User: The target is a bacterial type II toxin-antitoxin system VapC family toxin.

Target sequence: MRKVLIDTNMYSAFKRGNKDIVSAFQHIDYIGINIVVLAELYAGFKGSKKENSNRIELESFINSPRVHFINNDMDTADFYAQIFNSLKKKGTPIPTNDIWIAASALQNGLALFTLDKHFQYVDGLILK

Starting nanobody, numbered sequentially along its chain: EVQLLESGGGLVQPGGSLRLSCAASGRTSGILAMGWFRQAPGKGREFVATILRILGDTYYGDSVKGRFTISRDNSKNTAYLQMNSLRAEDTAVYYCAALLKPTDDVDEPSSYAYWGQGTQVTVSS

Predicted starting complex, target first:
């Protein structure tokens, strides 16, 4: 996959220098990061002694030409609702924030690069 | 190579306001944050404020919180410092600075790679 959206755990694994993940990123032309991922990262940073450097590291990541910030909008909300109801009918709920991330991936036509198996239940979502 | 050019300094009465500007030019794509420090006669450089370029997070020195506001206009590669409720102790040369590497020490002058020449702010009756 040459274009992906990443979730919070994937960013954290990349930042920690996981060799397989760093290597996989070398083949990706477009890396999306959604506002919900920023919120989760910020929540974690506020509990850390390294809040300032963590925020500036995120700034540096987003400053990369391949990385693109993706906000939510009215269309994201429609995708959210479709995913929520599909998962409810299937009896396979996932965390609310993951629904927003999946909605963003579907809306933007991006494969999701994730370590979380929960996303396998989302119809139409391509996983890297 | 980054060049920083400050403007907007001057003489103002206590309680007054000024707005400083810092325009960045050259190889600006690596700038992570732009900030302001100030230096009064006989003193070291004091941290005033910093703003992240893309994410927009702001950081303030304790002496200016609530009175000064930092902002930016990325289309102009420019940071602004709105200084309200100015006091005599705000009298200083104000320097713009650019941060190019992550740090926990946003309030340390040594964290910043590029510096402007400074603009004088004088608060006096």
């Amino acid at each position: 996959m040459r274009k992906v959206l990443i979730d919070t755990n994937m960013y954290s694994a990349f930042k920690r220098g996981n060799k397989d993940i760093v290597s996989a990123f070398q083949h990706i032309d477009y890396i999306g990061i959604n506002i919900v991922v920023l919120a989760e990262l910020y929540a974690g940073f506020k509990g850390s002694k390294k809040e300032n450097s963590n925020r500036i590291e995120l700034e540096s990541f987003i400053n990369s030409p391949r990385v693109h910030f993706i906000n939510n909008d009215m269309d994201t909300a429609d995708f959210y609702a479709q995913i929520f109801n599909s998962l409810k009918k299937k009896g396979t709920p996932i965390p609310t924030n993951d629904i927003w991330i999946a909605a963003s991936a579907l809306q933007n036509g991006l494969a999701l690069f994730t370590l979380d198996k929960h996303f396998q239940y989302v119809d139409g979502l391509i996983l890297k | 190579e980054v060049q920083l050019l400050e403007s907007g300094g001057g003489l103002v009465q206590p309680g007054g306001s000024l707005r400083l500007s810092c325009a960045a030019s050259g190889r600006t794509s690596g700038i992570l944050a732009m900030g302001w420090f100030r230096q009064a006669p006989g003193k070291g450089r004091e941290f005033v404020a910093t703003i992240l370029r893309i994410l927009g997070d702001t950081y303030y020195g304790d002496s200016v919180k609530g009175r000064f506001t930092i902002s930016r206009d990325n289309s102009k590669n420019t940071a602004y410092l709105q200084m309200n409720s100015l006091r005599a102790e705000d009298t200083a040369v104000y320097y713009c600075a650019a941060l190019l590497k992550p740090t926990d020490d946003v309030d340390e002058p040594s964290s910043y790679a590029y510096w402007g020449q400074g603009t004088q702010v004088t608060v006096s009756s």

All structures and binding effects here are computed predictions, not measurements.

What happens when the binder takes L32Y, T103Y and D104T?

Advisor: The variant ranks far lower than the start. Originally, binder L32 in CDR1 rests against target I56, E59 and S60. In CDR3, T103 shares a backbone hydrogen bond with target S53, while D104 touches target K50 and hydrogen-bonds to N52 and S53. The variant has no reliable pose, and no single substitution can be blamed.

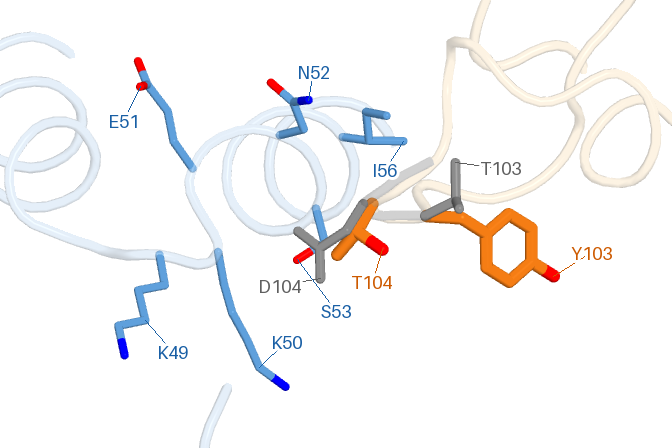
Binder D104T and T103Y are overlaid on the earlier pose, with old side chains gray, new ones orange, and target residues, including K50, N52 and S53, blue. These views use one predicted model apiece and draw its polar contacts as dashes; some don't hold up in repeat predictions, and the text doesn't count them.

User: What about L32I, L52F and Y59M?

Advisor: These are predicted to be very damaging. Besides altering binder L32, they replace two CDR2 residues: L52, which lies against target E59, and Y59, which meets target N52. The new side chains are all hydrophobic, so shape may matter, but the complex is too uncertain to show how.

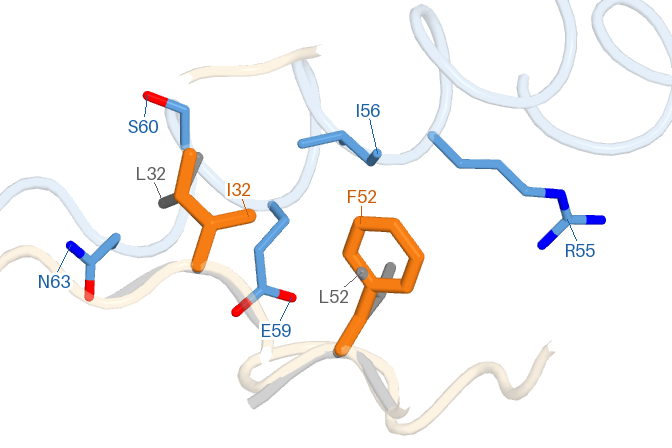
Binder L32I and L52F are superimposed on the earlier pose near target I56, E59 and S60.

User: How does L55Y fare alone?

Advisor: It is expected to reduce affinity sharply. Binder L55 in CDR2 nestles against L58, E59 and I62 on a target helix, and its backbone hydrogen-bonds to E59. The tyrosine variant cannot be placed with confidence. A bulky ring with a polar tip plausibly suits this largely hydrophobic patch less well than leucine.

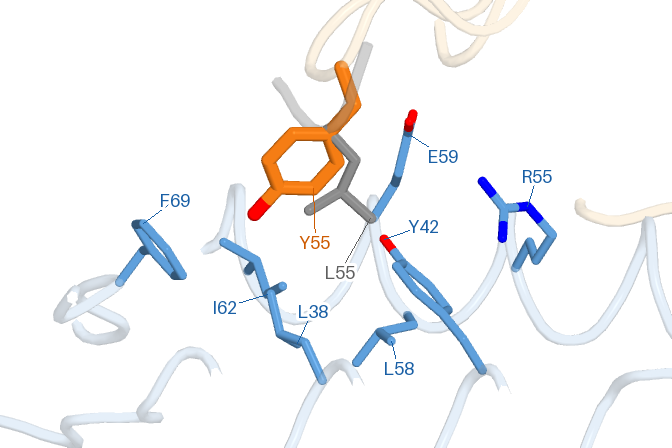
Binder L55Y is shown with target Y42, L58, E59 and I62.

User: And S29G, G30A and L32R in CDR1?

Advisor: The modelled interface deteriorates greatly, leaving no dependable pose. In the starting binder, the S29 backbone hydrogen-bonds to target N63, which binder G30 only grazes. The first two substitutions could alter the loop's flexibility, and the third puts a long, charged side chain at a packing position, but their effects cannot be separated.

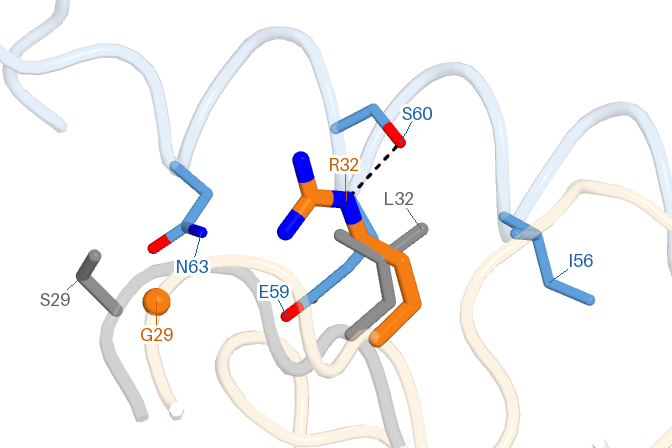
Binder L32R and S29G appear beside target I56, E59, S60 and N63.

User: What does Y59L do?

Advisor: It is predicted to be tolerated, ranking about level with the start. Binder Y59 leans on target N52, whereas the shorter leucine hardly reaches it, and binder D104 loses a hydrogen bond to target S53. With no clear gain, the start remains the best design so far.

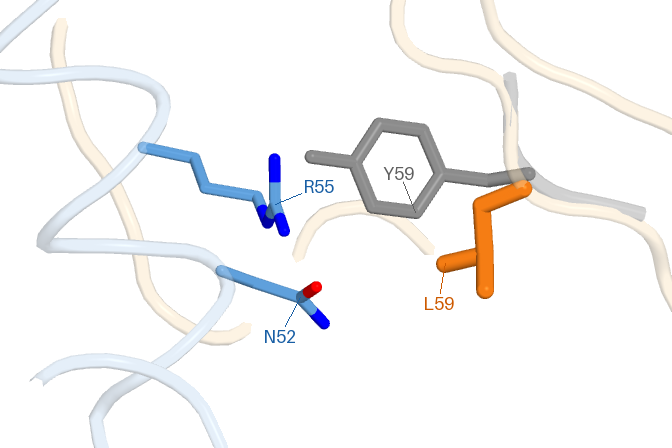
Binder Y59L is drawn with target N52 and R55.

User: Suppose the step combines I54F, L55Q and Y59F?

Advisor: That combination ranks much lower. Binder I54 normally contacts target E59, I62 and N63 and, like its neighbor L55, offers E59 a backbone hydrogen bond. Enlarging one and making the other polar may disturb this stretch of CDR2. No trustworthy pose confirms that or reveals the role of binder F59.

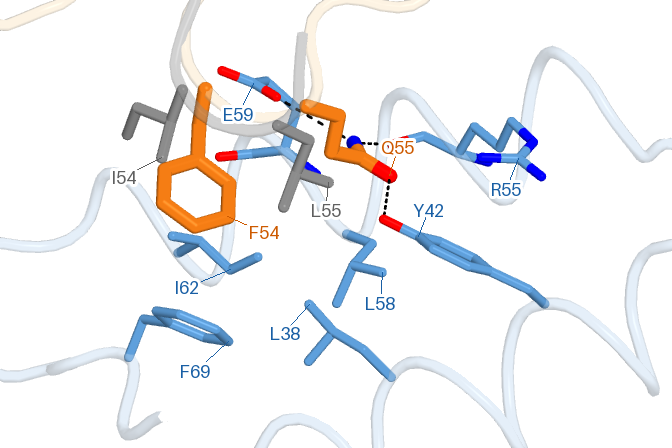
Binder L55Q and I54F are shown near target L58, E59 and I62.

User: What is the prediction for D57W?

Advisor: It is expected to enhance affinity greatly, and the variant becomes the best design so far. Binder D57 in CDR2 touches target R55 and forms a salt bridge with it. Tryptophan gives up the salt bridge but keeps the contact, while binder L32 gains contact with target N63. A broad aromatic ring can lie favorably along an arginine, which may be worth more here than a charge pair competing with water.

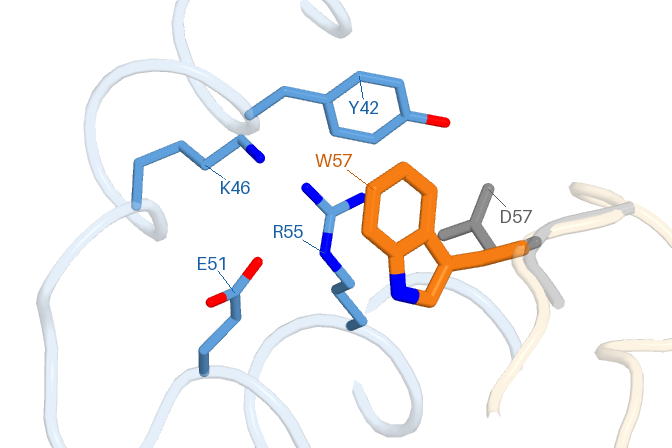
Binder D57W appears with target Y42, K46, E51 and R55.

User: With W57 carried forward, what about L55N?

Advisor: L55N is predicted to be highly damaging. The leucine's contacts with target L58, E59 and I62 give way to an uncertain pose. Asparagine is similarly branched but smaller and polar, so it probably covers the target's hydrophobic side chains poorly.

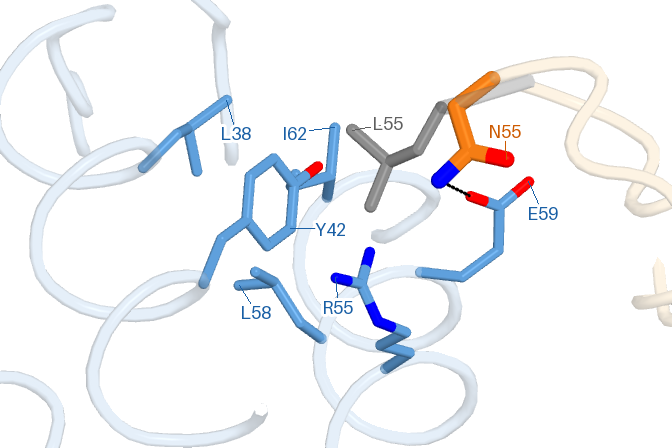
Binder L55N is drawn beside target L58, E59 and I62.

User: How about L32G, R53Q and P102G?

Advisor: This step ranks far below the best design so far. The glycines remove binder L32's packing against target I56, E59, S60 and N63, and binder P102's against target I56 and E57. Binder R53, also replaced, hydrogen-bonds to target N63 and, through its backbone, to E59. Lost packing and looser loops are possible causes, though no reliable pose emerges.

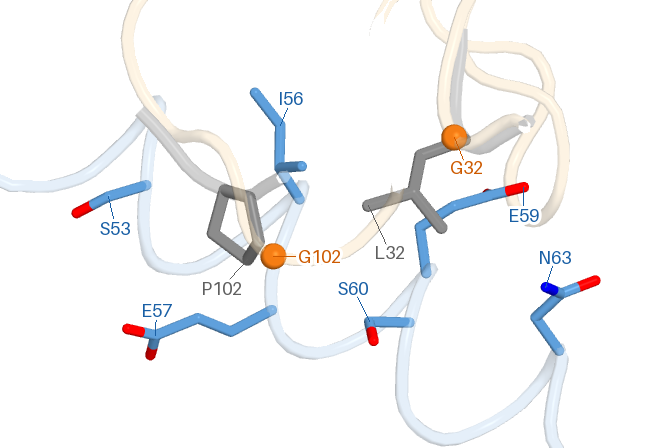
Binder P102G and L32G are laid over the earlier pose near target I56, E57, E59 and S60.

User: What does Y59L do now that the binder has W57?

Advisor: Here it is predicted to be advantageous, and it is kept. Leucine again only brushes target N52, but binder W57 now gains contact with that residue. Trimming the tyrosine may let the tryptophan settle better, which would explain why the same substitution makes little difference alongside binder D57.

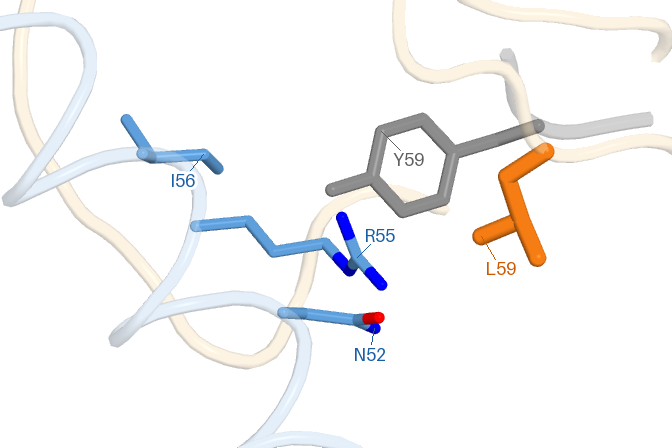
Binder Y59L is shown with target N52, R55 and I56.

User: And L100T, D104E and S110A in CDR3?

Advisor: The modelled interface improves, and all three carry forward. Binder D104 contacts target K50 and S53 and hydrogen-bonds to S53. The longer E104 keeps the K50 contact and those bonds, shifts its packing from target S53 to N52, and adds hydrogen bonds with N52. Binder positions 100 and 110 make no consistent target contact before or after. The visible changes center on E104, but the gain belongs to the set, since no variant separates them.

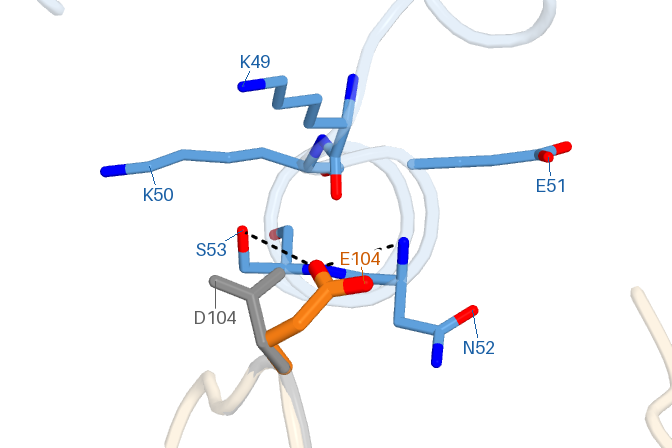
Binder D104E appears beside target K50, N52 and S53.

User: From there, what about L32F, L52V and L55N?

Advisor: Together they are expected to reduce affinity severely, and the binder's placement becomes uncertain. All three leucines touch target E59, with binder L52 now also reaching target R55. L55N is already unfavorable alone in an earlier design, so this says little about the other two substitutions.

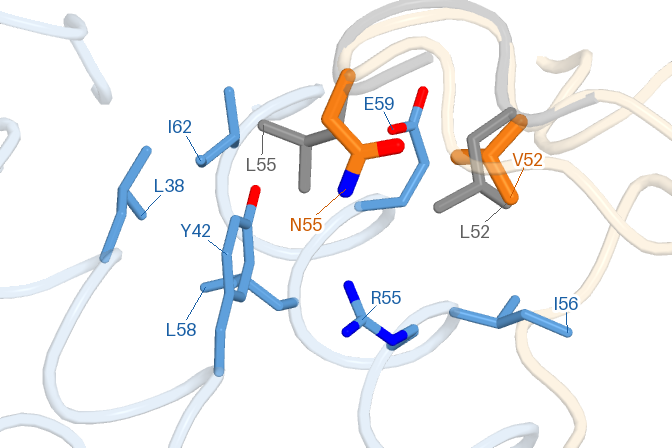
Binder L55N and L52V are overlaid on the earlier pose near target R55, L58, E59 and I62.

User: What about L32G by itself?

Advisor: It ranks far lower. Where leucine spans target I56, E59, S60 and N63, glycine scarcely reaches E59. Binder S29 also loses its hydrogen bond to target N63, and binder L52 and L55 lose packing with target R55 and E59, respectively. New contacts from binder W57 and L59 to target N52 do not compensate. The leucine seems both to cover the helix and to steady neighboring contacts.

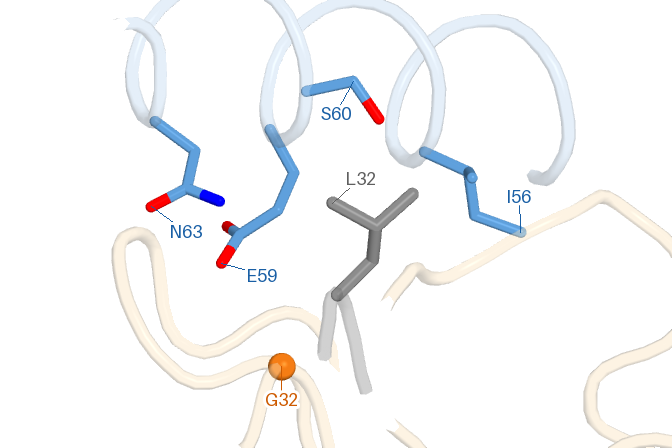
Binder L32G is drawn with target I56, E59, S60 and N63.

User: How do L52I, L55Q and L59F fare?

Advisor: They are predicted to be strongly damaging. Binder I52 adds contact with target I56, and binder F59 reaches target N52. Binder Q55 still touches target L58 and I62 and hydrogen-bonds to Y42, E59 and the R55 backbone. However, binder W57 and V106 both lose contact with target N52. Those losses, or the cost of burying a polar amide, may outweigh the new bonds.

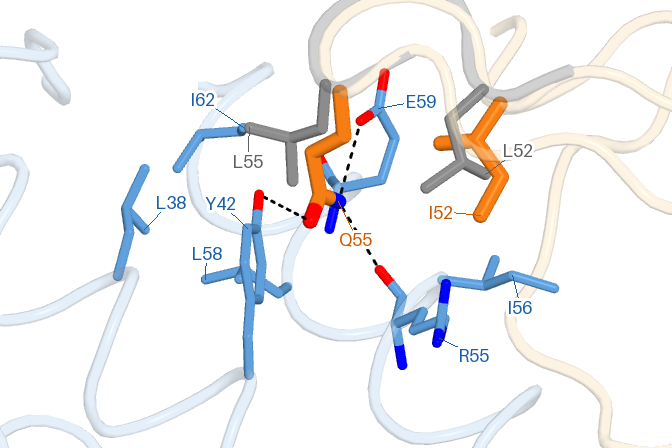
Binder L55Q and L52I are shown among target Y42, R55, I56, L58, E59 and I62.

User: What happens with L55H?

Advisor: The modelled interface deteriorates markedly. Histidine retains leucine's contacts with target L58, E59 and I62 and adds a hydrogen bond to E59, so local contacts do not explain the result. Elsewhere, binder L32 loses target I56, binder P102 trades target I56 and E57 for S60, and binder E104 gains packing with target S53. Accommodating the polar ring may shift the other loops.

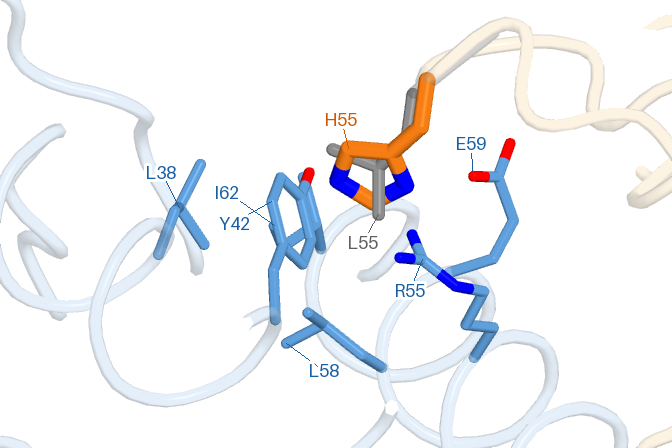
Binder L55H appears with target L58, E59 and I62.

User: And V106F?

Advisor: It ranks lower and is not kept. Binder V106 in CDR3 sits against target N52, and phenylalanine extends to I56 as well. Binder E104 gains packing with target S53 but loses its K50 contact and the hydrogen bond from its own backbone to N52, while binder P102 loses target E57. The larger ring may displace its own loop.

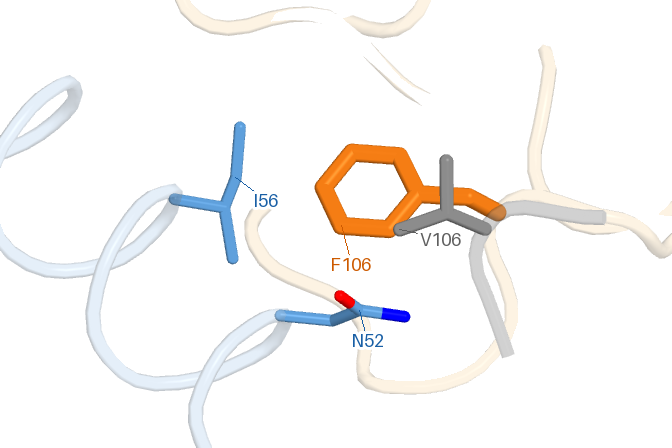
Binder V106F is drawn beside target N52 and I56.

User: Which design is best overall, and what does this target want from a binder?

Advisor: The best carries D57W, Y59L, L100T, D104E and S110A. It ranks far higher than the start, with a confidently predicted interface.

Final sequence: EVQLLESGGGLVQPGGSLRLSCAASGRTSGILAMGWFRQAPGKGREFVATILRILGWTLYGDSVKGRFTISRDNSKNTAYLQMNSLRAEDTAVYYCAALTKPTEDVDEPASYAYWGQGTQVTVSS

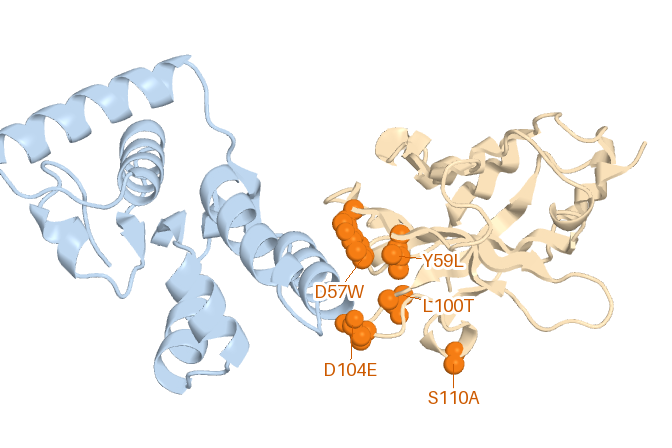
The whole final complex shows the target in pale blue and the binder in pale orange, with side chains that differ from the start as orange spheres.

The predictions favor aliphatic side chains against the target helix from R55 to N63, especially leucine at binder positions 32 and 55, supported by L52, I54, L99 and P102. Hydrogen bonds accompany this packing, from the backbone of binder residues 53 to 55 to target E59, and from binder S29 and R53 to target N63.

Near target E51, N52 and R55, they favor tryptophan at binder position 57, with leucine at 59 once that tryptophan is present. Binder E104, favored together with T100 and A110, hydrogen-bonds to target N52 and S53, while the compact binder V106 also meets N52.

They argue against glycine at binder position 32, polar or aromatic replacements at 55, and phenylalanine at 106. In these models, an added contact is no assurance of stronger binding when others are lost along with it.